A tryptophan set among valines and leucines is the landmark of this largely helical site on a DUF6457 domain-containing protein from Ornithinimicrobiaceae. The binder is an 84-residue miniprotein. All structures and all effects on binding described here are computed, not measured.

Target sequence: MSGASEIEQQHRQWLDRVGEVVGEPLDGRAVERVLELAKRVAHGADRPLALVAAYALGVAVARGADADATARRIADLGGQD

Starting binder: KSSSSSSSEEEEIIEKLLALLFAMLGYLAAKAKRKGKKSLKKKIKAIIELLEEPVEMIEDSADPDFIKVAKAMIKANRDFVDKN

Co-folded model of the target and the binder:
Amino acid sequence: MSGASEIEQQHRQWLDRVGEVVGEPLDGRAVERVLELAKRVAHGADRPLALVAAYALGVAVARGADADATARRIADLGGQD
Amino acid sequence: KSSSSSSSEEEEIIEKLLALLFAMLGYLAAKAKRKGKKSLKKKIKAIIELLEEPVEMIEDSADPDFIKVAKAMIKANRDFVDKN
Repeated sequence: MSGASEIEQQHRQWLDRVGEVVGEPLDGRAVERVLELAKRVAHGADRPLALVAAYALGVAVARGADADATARRIADLGGQD
Repeated sequence: KSSSSSSSEEEEIIEKLLALLFAMLGYLAAKAKRKGKKSLKKKIKAIIELLEEPVEMIEDSADPDFIKVAKAMIKANRDFVDKN
């Protein structure tokens, strides 16, 4: 009970801190998109590349790119299942 | 696989949180390059500070290349903020 609760609380704390820094609540869809991209890249290619992929997605979205299409394209480059 | 192996799950969770933080960093850095706003630089610095603890938590157990990339990306964004 306490072990699982600590992990969930740790996630919540970090997500809350990120929301405060950005100045707006985190979009659940955006969070899941990043986490799924990182999972695919880490398992399909290489764990260090997951960080680069996540950063690149953020840059692309800031420039107005479609988030879902960009995440799919990056994940496909990172590895084939 | 699911019953007693908890340390690798914890590391994977931390790595996913790092990915999320780096996504936000990329978003903010790209906006800051175009706008140059002081408030965006402050947010970038705050995210860099949030990255320090998770990196330290897994530094000894994670892939050395993963840590090297994380530290290099942190440094690049810190240098960007310091230059402006």

The binder's first helix makes most of the contacts, reaching target Trp14, Val34 and Tyr55. Its second helix lies against target Val21 and Val22, and its third covers target Pro48, Leu51 and Tyr55. Each step makes replacements in the parent, the best design so far.

## Step 1

What does E15Q+K43V+D63K do to the starting design?

Result: The modelled interaction gets weaker, and the parent stays. Binder Gln15 has a hydrogen bond to target Arg47 in place of a salt bridge, and binder Val43 cannot keep lysine's hydrogen bond to the target's Val22 backbone. These losses may outweigh removing the binder's negative Asp63 from beside target Asp46.

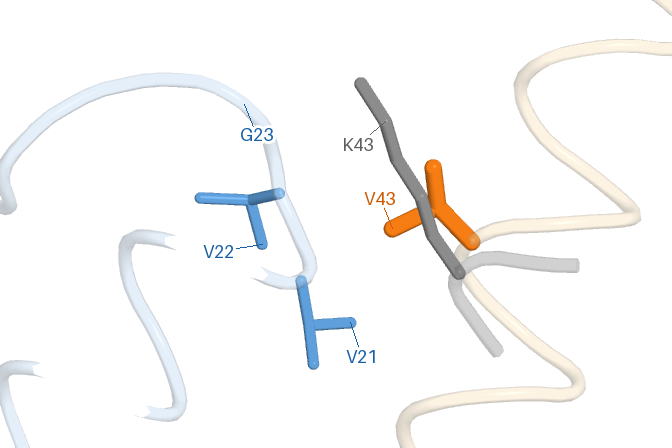
K43V beside target Val21, Val22 and Gly23, with the old side chain gray, the new one orange and target residues blue. Only one of the repeated predictions is pictured each time, with dashes for its possible hydrogen bonds; the description keeps to bonds found in a majority of the models.

## Step 2

How does Y27K, in the first helix, fare?

Result: It brings a predicted gain and is carried forward. Tyrosine lay against target Gly58, Val61 and Ala62. Lysine gives up Val61 but forms a salt bridge with Glu24 in a target loop, as binder Lys31 now does too. Pairing with this acid plausibly repays the lost packing.

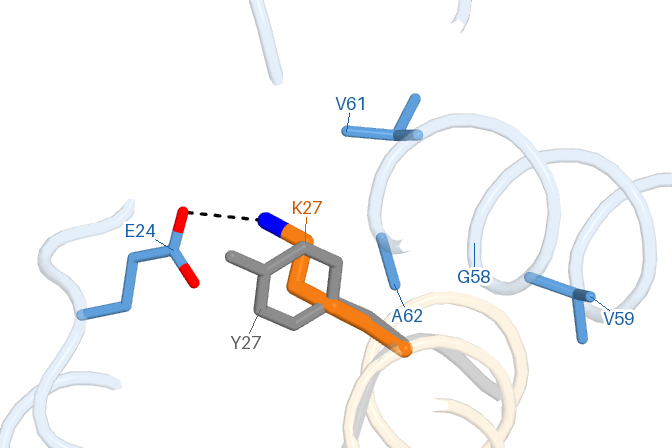
Y27K with target Glu24, Gly58, Val61 and Ala62.

## Step 3

What follows from N77A, in the third helix?

Result: Predicted binding is about the same, so the parent stays. Alanine loses asparagine's hydrogen bond and packing with target Tyr55, and binder Phe22 also leaves that ring. These contacts appear to add little.

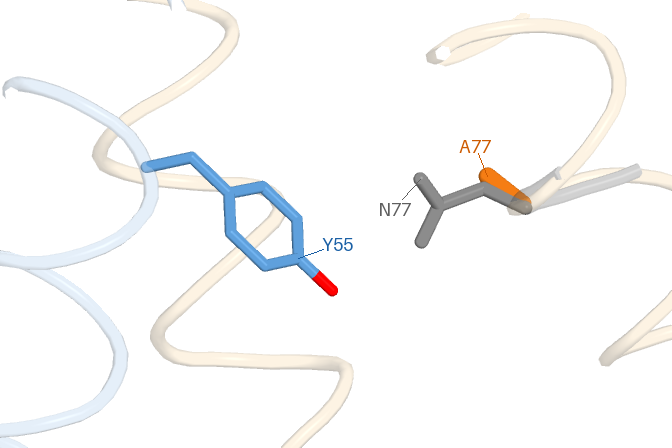
N77A beside target Tyr55.

## Step 4

What happens when I13V trims one carbon?

Result: The modelled interaction holds steady, and the replacement is not kept. Isoleucine only grazed target Ile7, while valine rests against target His11. Either branched side chain seems adequate.

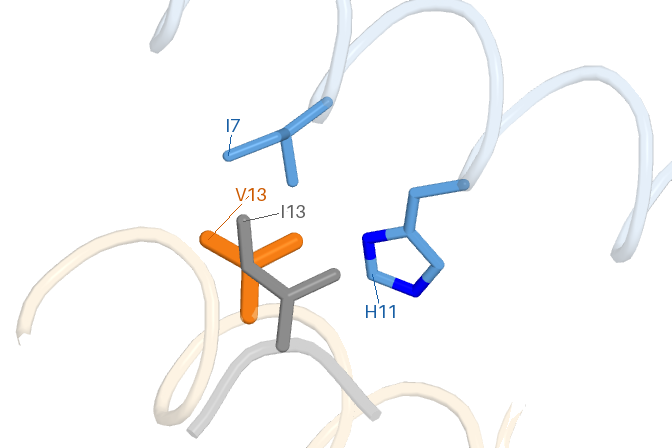
I13V near target Ile7 and His11.

## Step 5

How does the complex respond to L17K?

Result: The replacement is predicted to stabilize it and joins the parent. Like leucine, lysine lies against target His11 and Trp14, but it adds a hydrogen bond to the histidine. Its carbon chain probably preserves the packing while its amine supplies a polar partner. Binder Leu20 also gains contact with target Trp14.

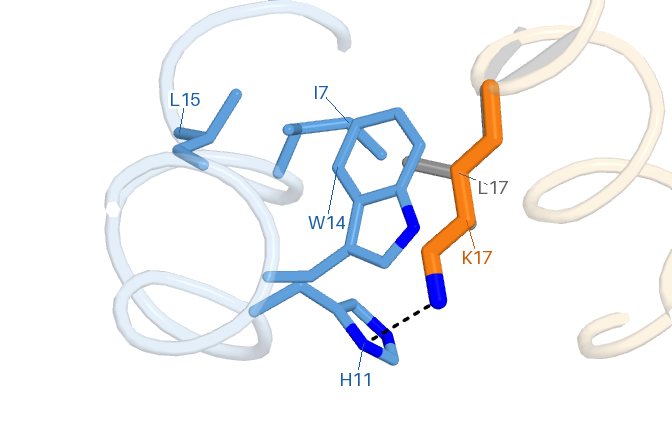
L17K with target Ile7, His11, Trp14 and Leu15.

## Step 6

What comes of K43Y+L50F+F66V?

Result: A predicted loss, so the parent stands. Binder Tyr43 lacks lysine's contacts with target Val22, and binder Val66 no longer reaches target Leu51 as phenylalanine did. Binder Phe50 meets target Trp14, while binder Leu20 loses it. No single replacement can be blamed.

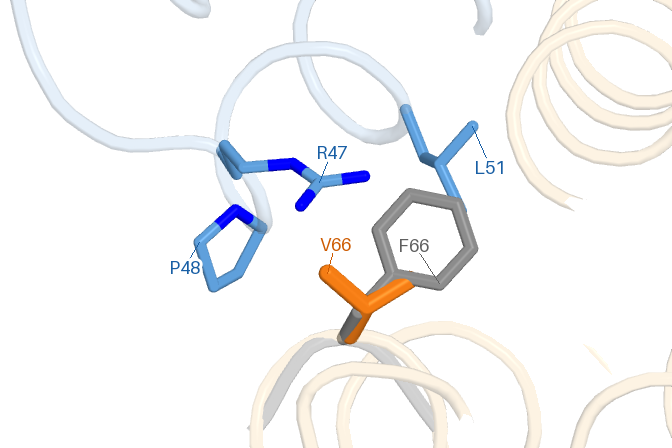
F66V beside target Arg47, Pro48 and Leu51.

## Step 7

Where does E15Q+G26Q+D65A lead?

Result: To a large predicted loss, and the set is dropped. The binder cannot be placed reliably, so its new contacts are unknown. Binder Gly26 sat close to target Tyr55, Gly58 and Val59, where glutamine may not fit, though removing acids near target Arg47 and Pro48 could also matter.

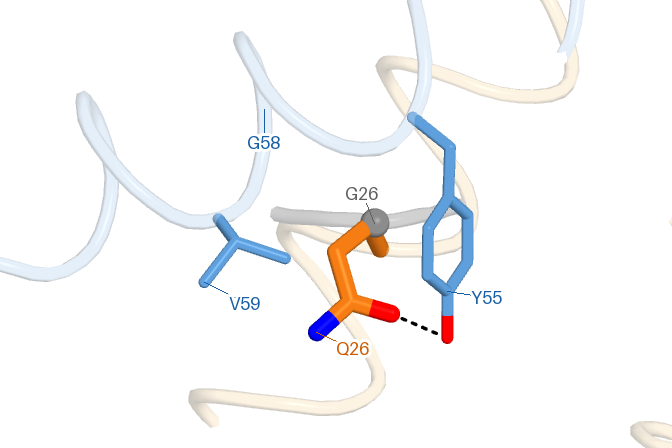
G26Q with target Tyr55, Gly58 and Val59.

## Step 8

What is the effect of E15L+F22Y+D65E?

Result: The set is predicted to destabilize the complex and is discarded. Each position keeps its target neighbours: Arg47 for binder Leu15, Leu51 and Tyr55 for binder Tyr22, and Pro48 for binder Glu65. The binder's second helix loses some packing against target Val21, but the contacts offer no clear cause.

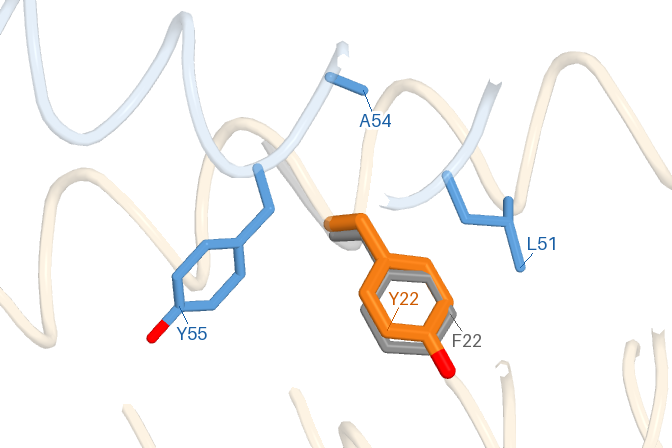
F22Y beside target Leu51, Ala54 and Tyr55.

## Step 9

How does A19L+D65A+F66I compare with the parent?

Result: It is about level in predicted binding and is not adopted. Binder Leu19 reaches target Leu35, Ala38, Ala50 and Leu51, in a patch that alanine only skimmed. Binder Ile66 loses phenylalanine's contact with target Leu51, so the effects may cancel.

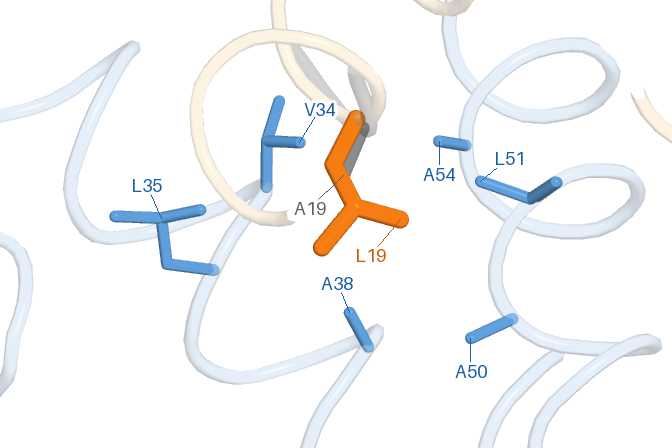
A19L among target Leu35, Ala38, Ala50 and Leu51.

## Step 10

What does the charge reversal E15R do?

Result: The modelled interaction is essentially unchanged, and the parent stays. Glutamate made only marginal contact with target Arg47 in this parent, and arginine puts a like charge nearby. Charge pairing here seems to count for little.

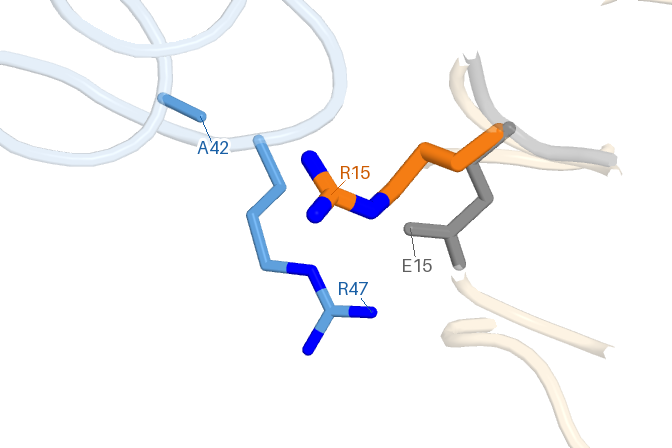
E15R near target Ala42 and Arg47.

## Step 11

What happens when L20I moves a side-chain branch?

Result: There is no clear predicted change, and leucine is retained. Isoleucine loses target Val34 but still meets target Trp14, Val31 and Leu35. This hydrophobic patch apparently accepts either shape.

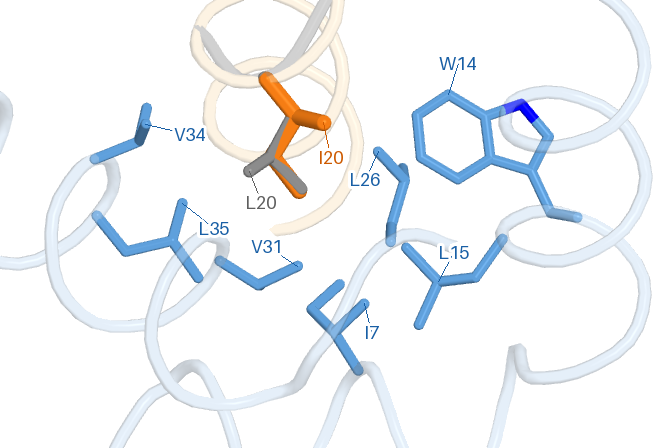
L20I among target Trp14, Val31, Val34 and Leu35.

## Step 12

How does K43Q fare on its own?

Result: Predicted binding holds, and the parent is kept. Glutamine only brushes target Val21, Val22 and Gly23, without lysine's hydrogen bond to the backbone. Losing that bond is therefore unlikely to explain steps 1 and 6 by itself.

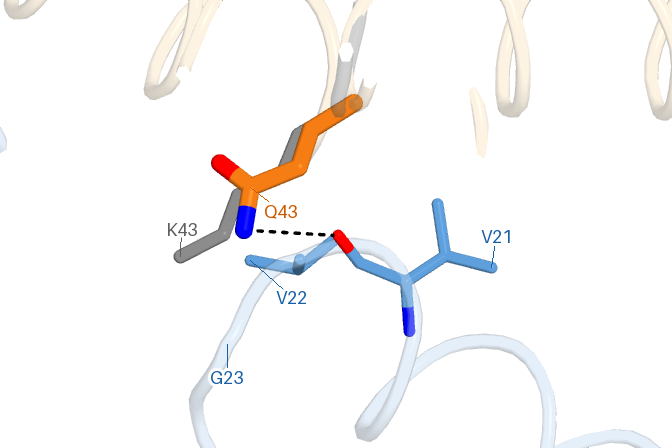
K43Q beside target Val21, Val22 and Gly23.

## Step 13

What does S4D do near the binder's amino terminus?

Result: It is neutral for the modelled interaction and is left out. Neither serine nor aspartate makes lasting contact with the target from this loop, which probably explains the indifference.

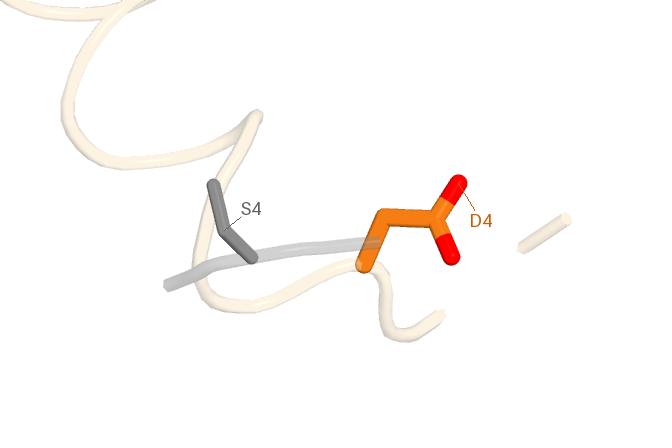
S4D with the old binder laid onto the new pose and no target residue close enough to draw.

## Step 14

What follows from K17I?

Result: The modelled interaction gets weaker, so lysine stays. Isoleucine still lies against target His11 and Trp14 but cannot make the hydrogen bond, and binder Leu20 loses the tryptophan. This mirrors step 5 and suggests that lysine offers more here than hydrophobic bulk.

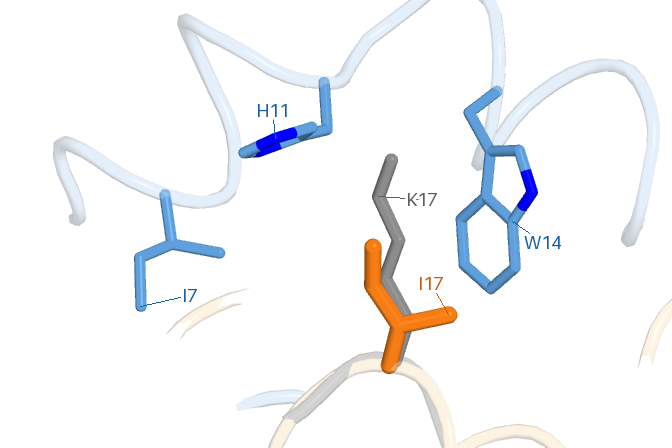
K17I with target Ile7, His11 and Trp14.

## Step 15

What comes of K17V+A30L+K43V?

Result: A large predicted loss, which leaves the parent in place. Binder Val17 keeps target Trp14 but loses His11 entirely, and binder Val43 lacks the backbone hydrogen bond. Binder Leu30 meets target Ala62 and Arg63, whereas alanine sat against Val59. Removing binder Lys17 probably contributes, but its share is not isolated.

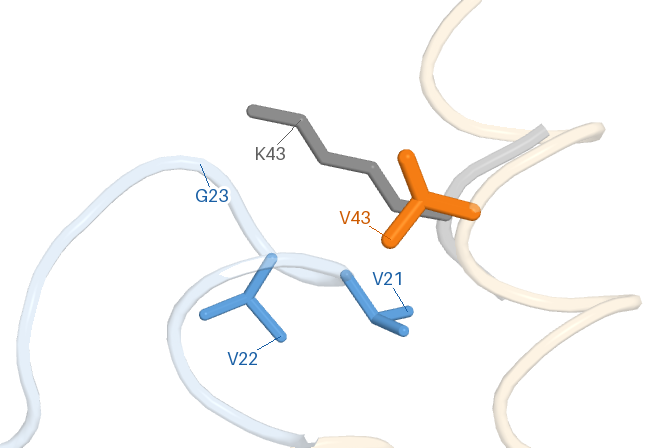
K43V near target Val21, Val22 and Gly23.

## Step 16

How does the complex respond to A19M+K31M+R34Q?

Result: Its predicted stability is much the same, and the set is not kept. Binder Met19 settles against target Ala38, Ala50 and Leu51, and R34Q removes a positive charge near target Arg63, while binder Met31 has less contact with target Ala62 than lysine had. As in step 9, a set that enlarges position 19 brings no net benefit.

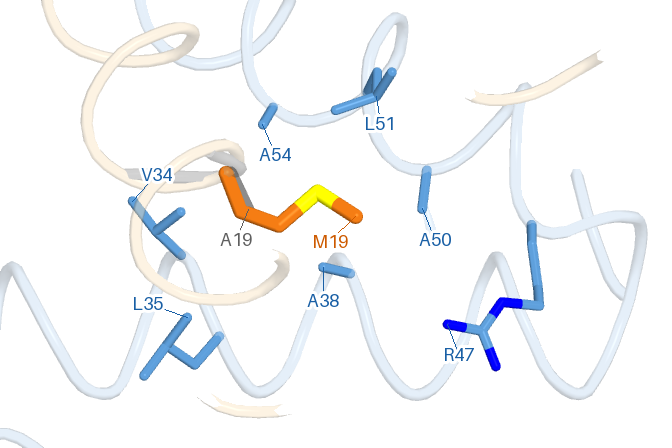
A19M among target Ala38, Ala50 and Leu51.

## Step 17

What is the effect of S7I+M24E+K35T?

Result: The modelled interaction gets stronger, and all three replacements are carried forward. Binder Glu24 lies against target Val22 and Leu26, as methionine did. Binder Ile7 just grazes target Arg47, and binder position 35 remains without steady contact. Binder Lys27 even loses its salt bridge to the target's Glu24, so the contacts do not explain the gain.

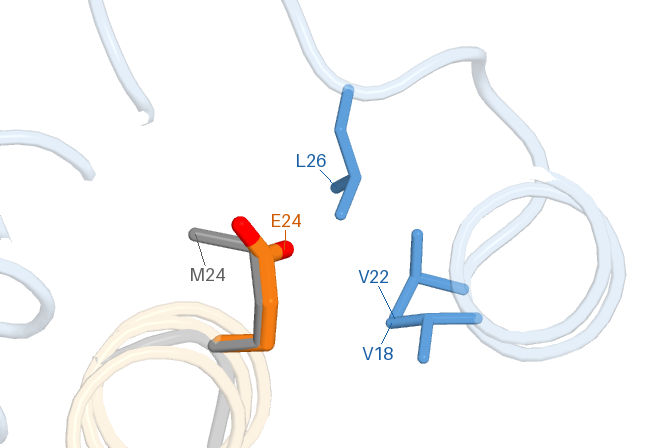
M24E beside target Val18, Val22 and Leu26.

## What does this target want from a binder?

The best design carries S7I+L17K+M24E+Y27K+K35T. It shows a large predicted gain over the start, with a confidently modelled interface.

Final binder: KSSSSSISEEEEIIEKKLALLFAELGKLAAKAKRTGKKSLKKKIKAIIELLEEPVEMIEDSADPDFIKVAKAMIKANRDFVDKN

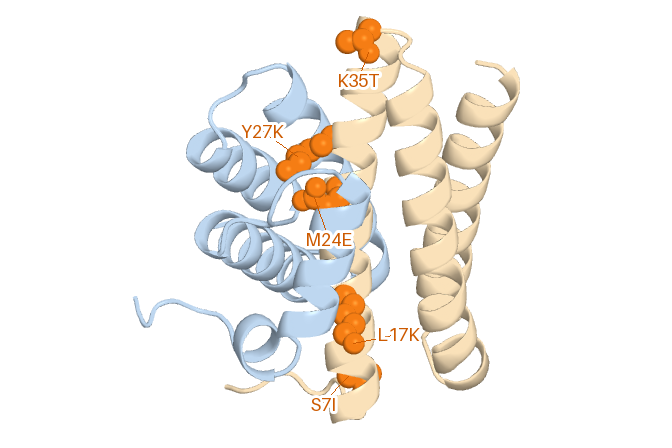
The whole final complex, with the target pale blue, the binder pale orange and side chains that differ from the start as orange spheres.

The predictions favor a hydrophobic core to the interface. Binder Leu20 and Leu21 cover target Trp14, binder Ile47 and Leu50 meet target Val21, and binder Phe22, Phe66 and Met73 surround target Leu51. Most of these were never varied alone, so their importance is inferred from structure.

The clearest preferences are for lysine at binder position 17, beside target His11 and Trp14, and at position 27, beside target Gly58 and Ala62. Each brought a predicted gain alone, along with a new polar contact. The final model retains only their packing, so those bonds may not be the whole reason.

The predictions argue against leucine or isoleucine at binder position 17. More tentatively, they favor keeping binder Gly26 and Ala30 small, since each was enlarged only within a set that fared much worse. Single replacements at binder positions 4, 13, 15, 20, 43 and 77 made little difference, a reminder that a visible hydrogen bond or nearby charge need not matter much to predicted binding.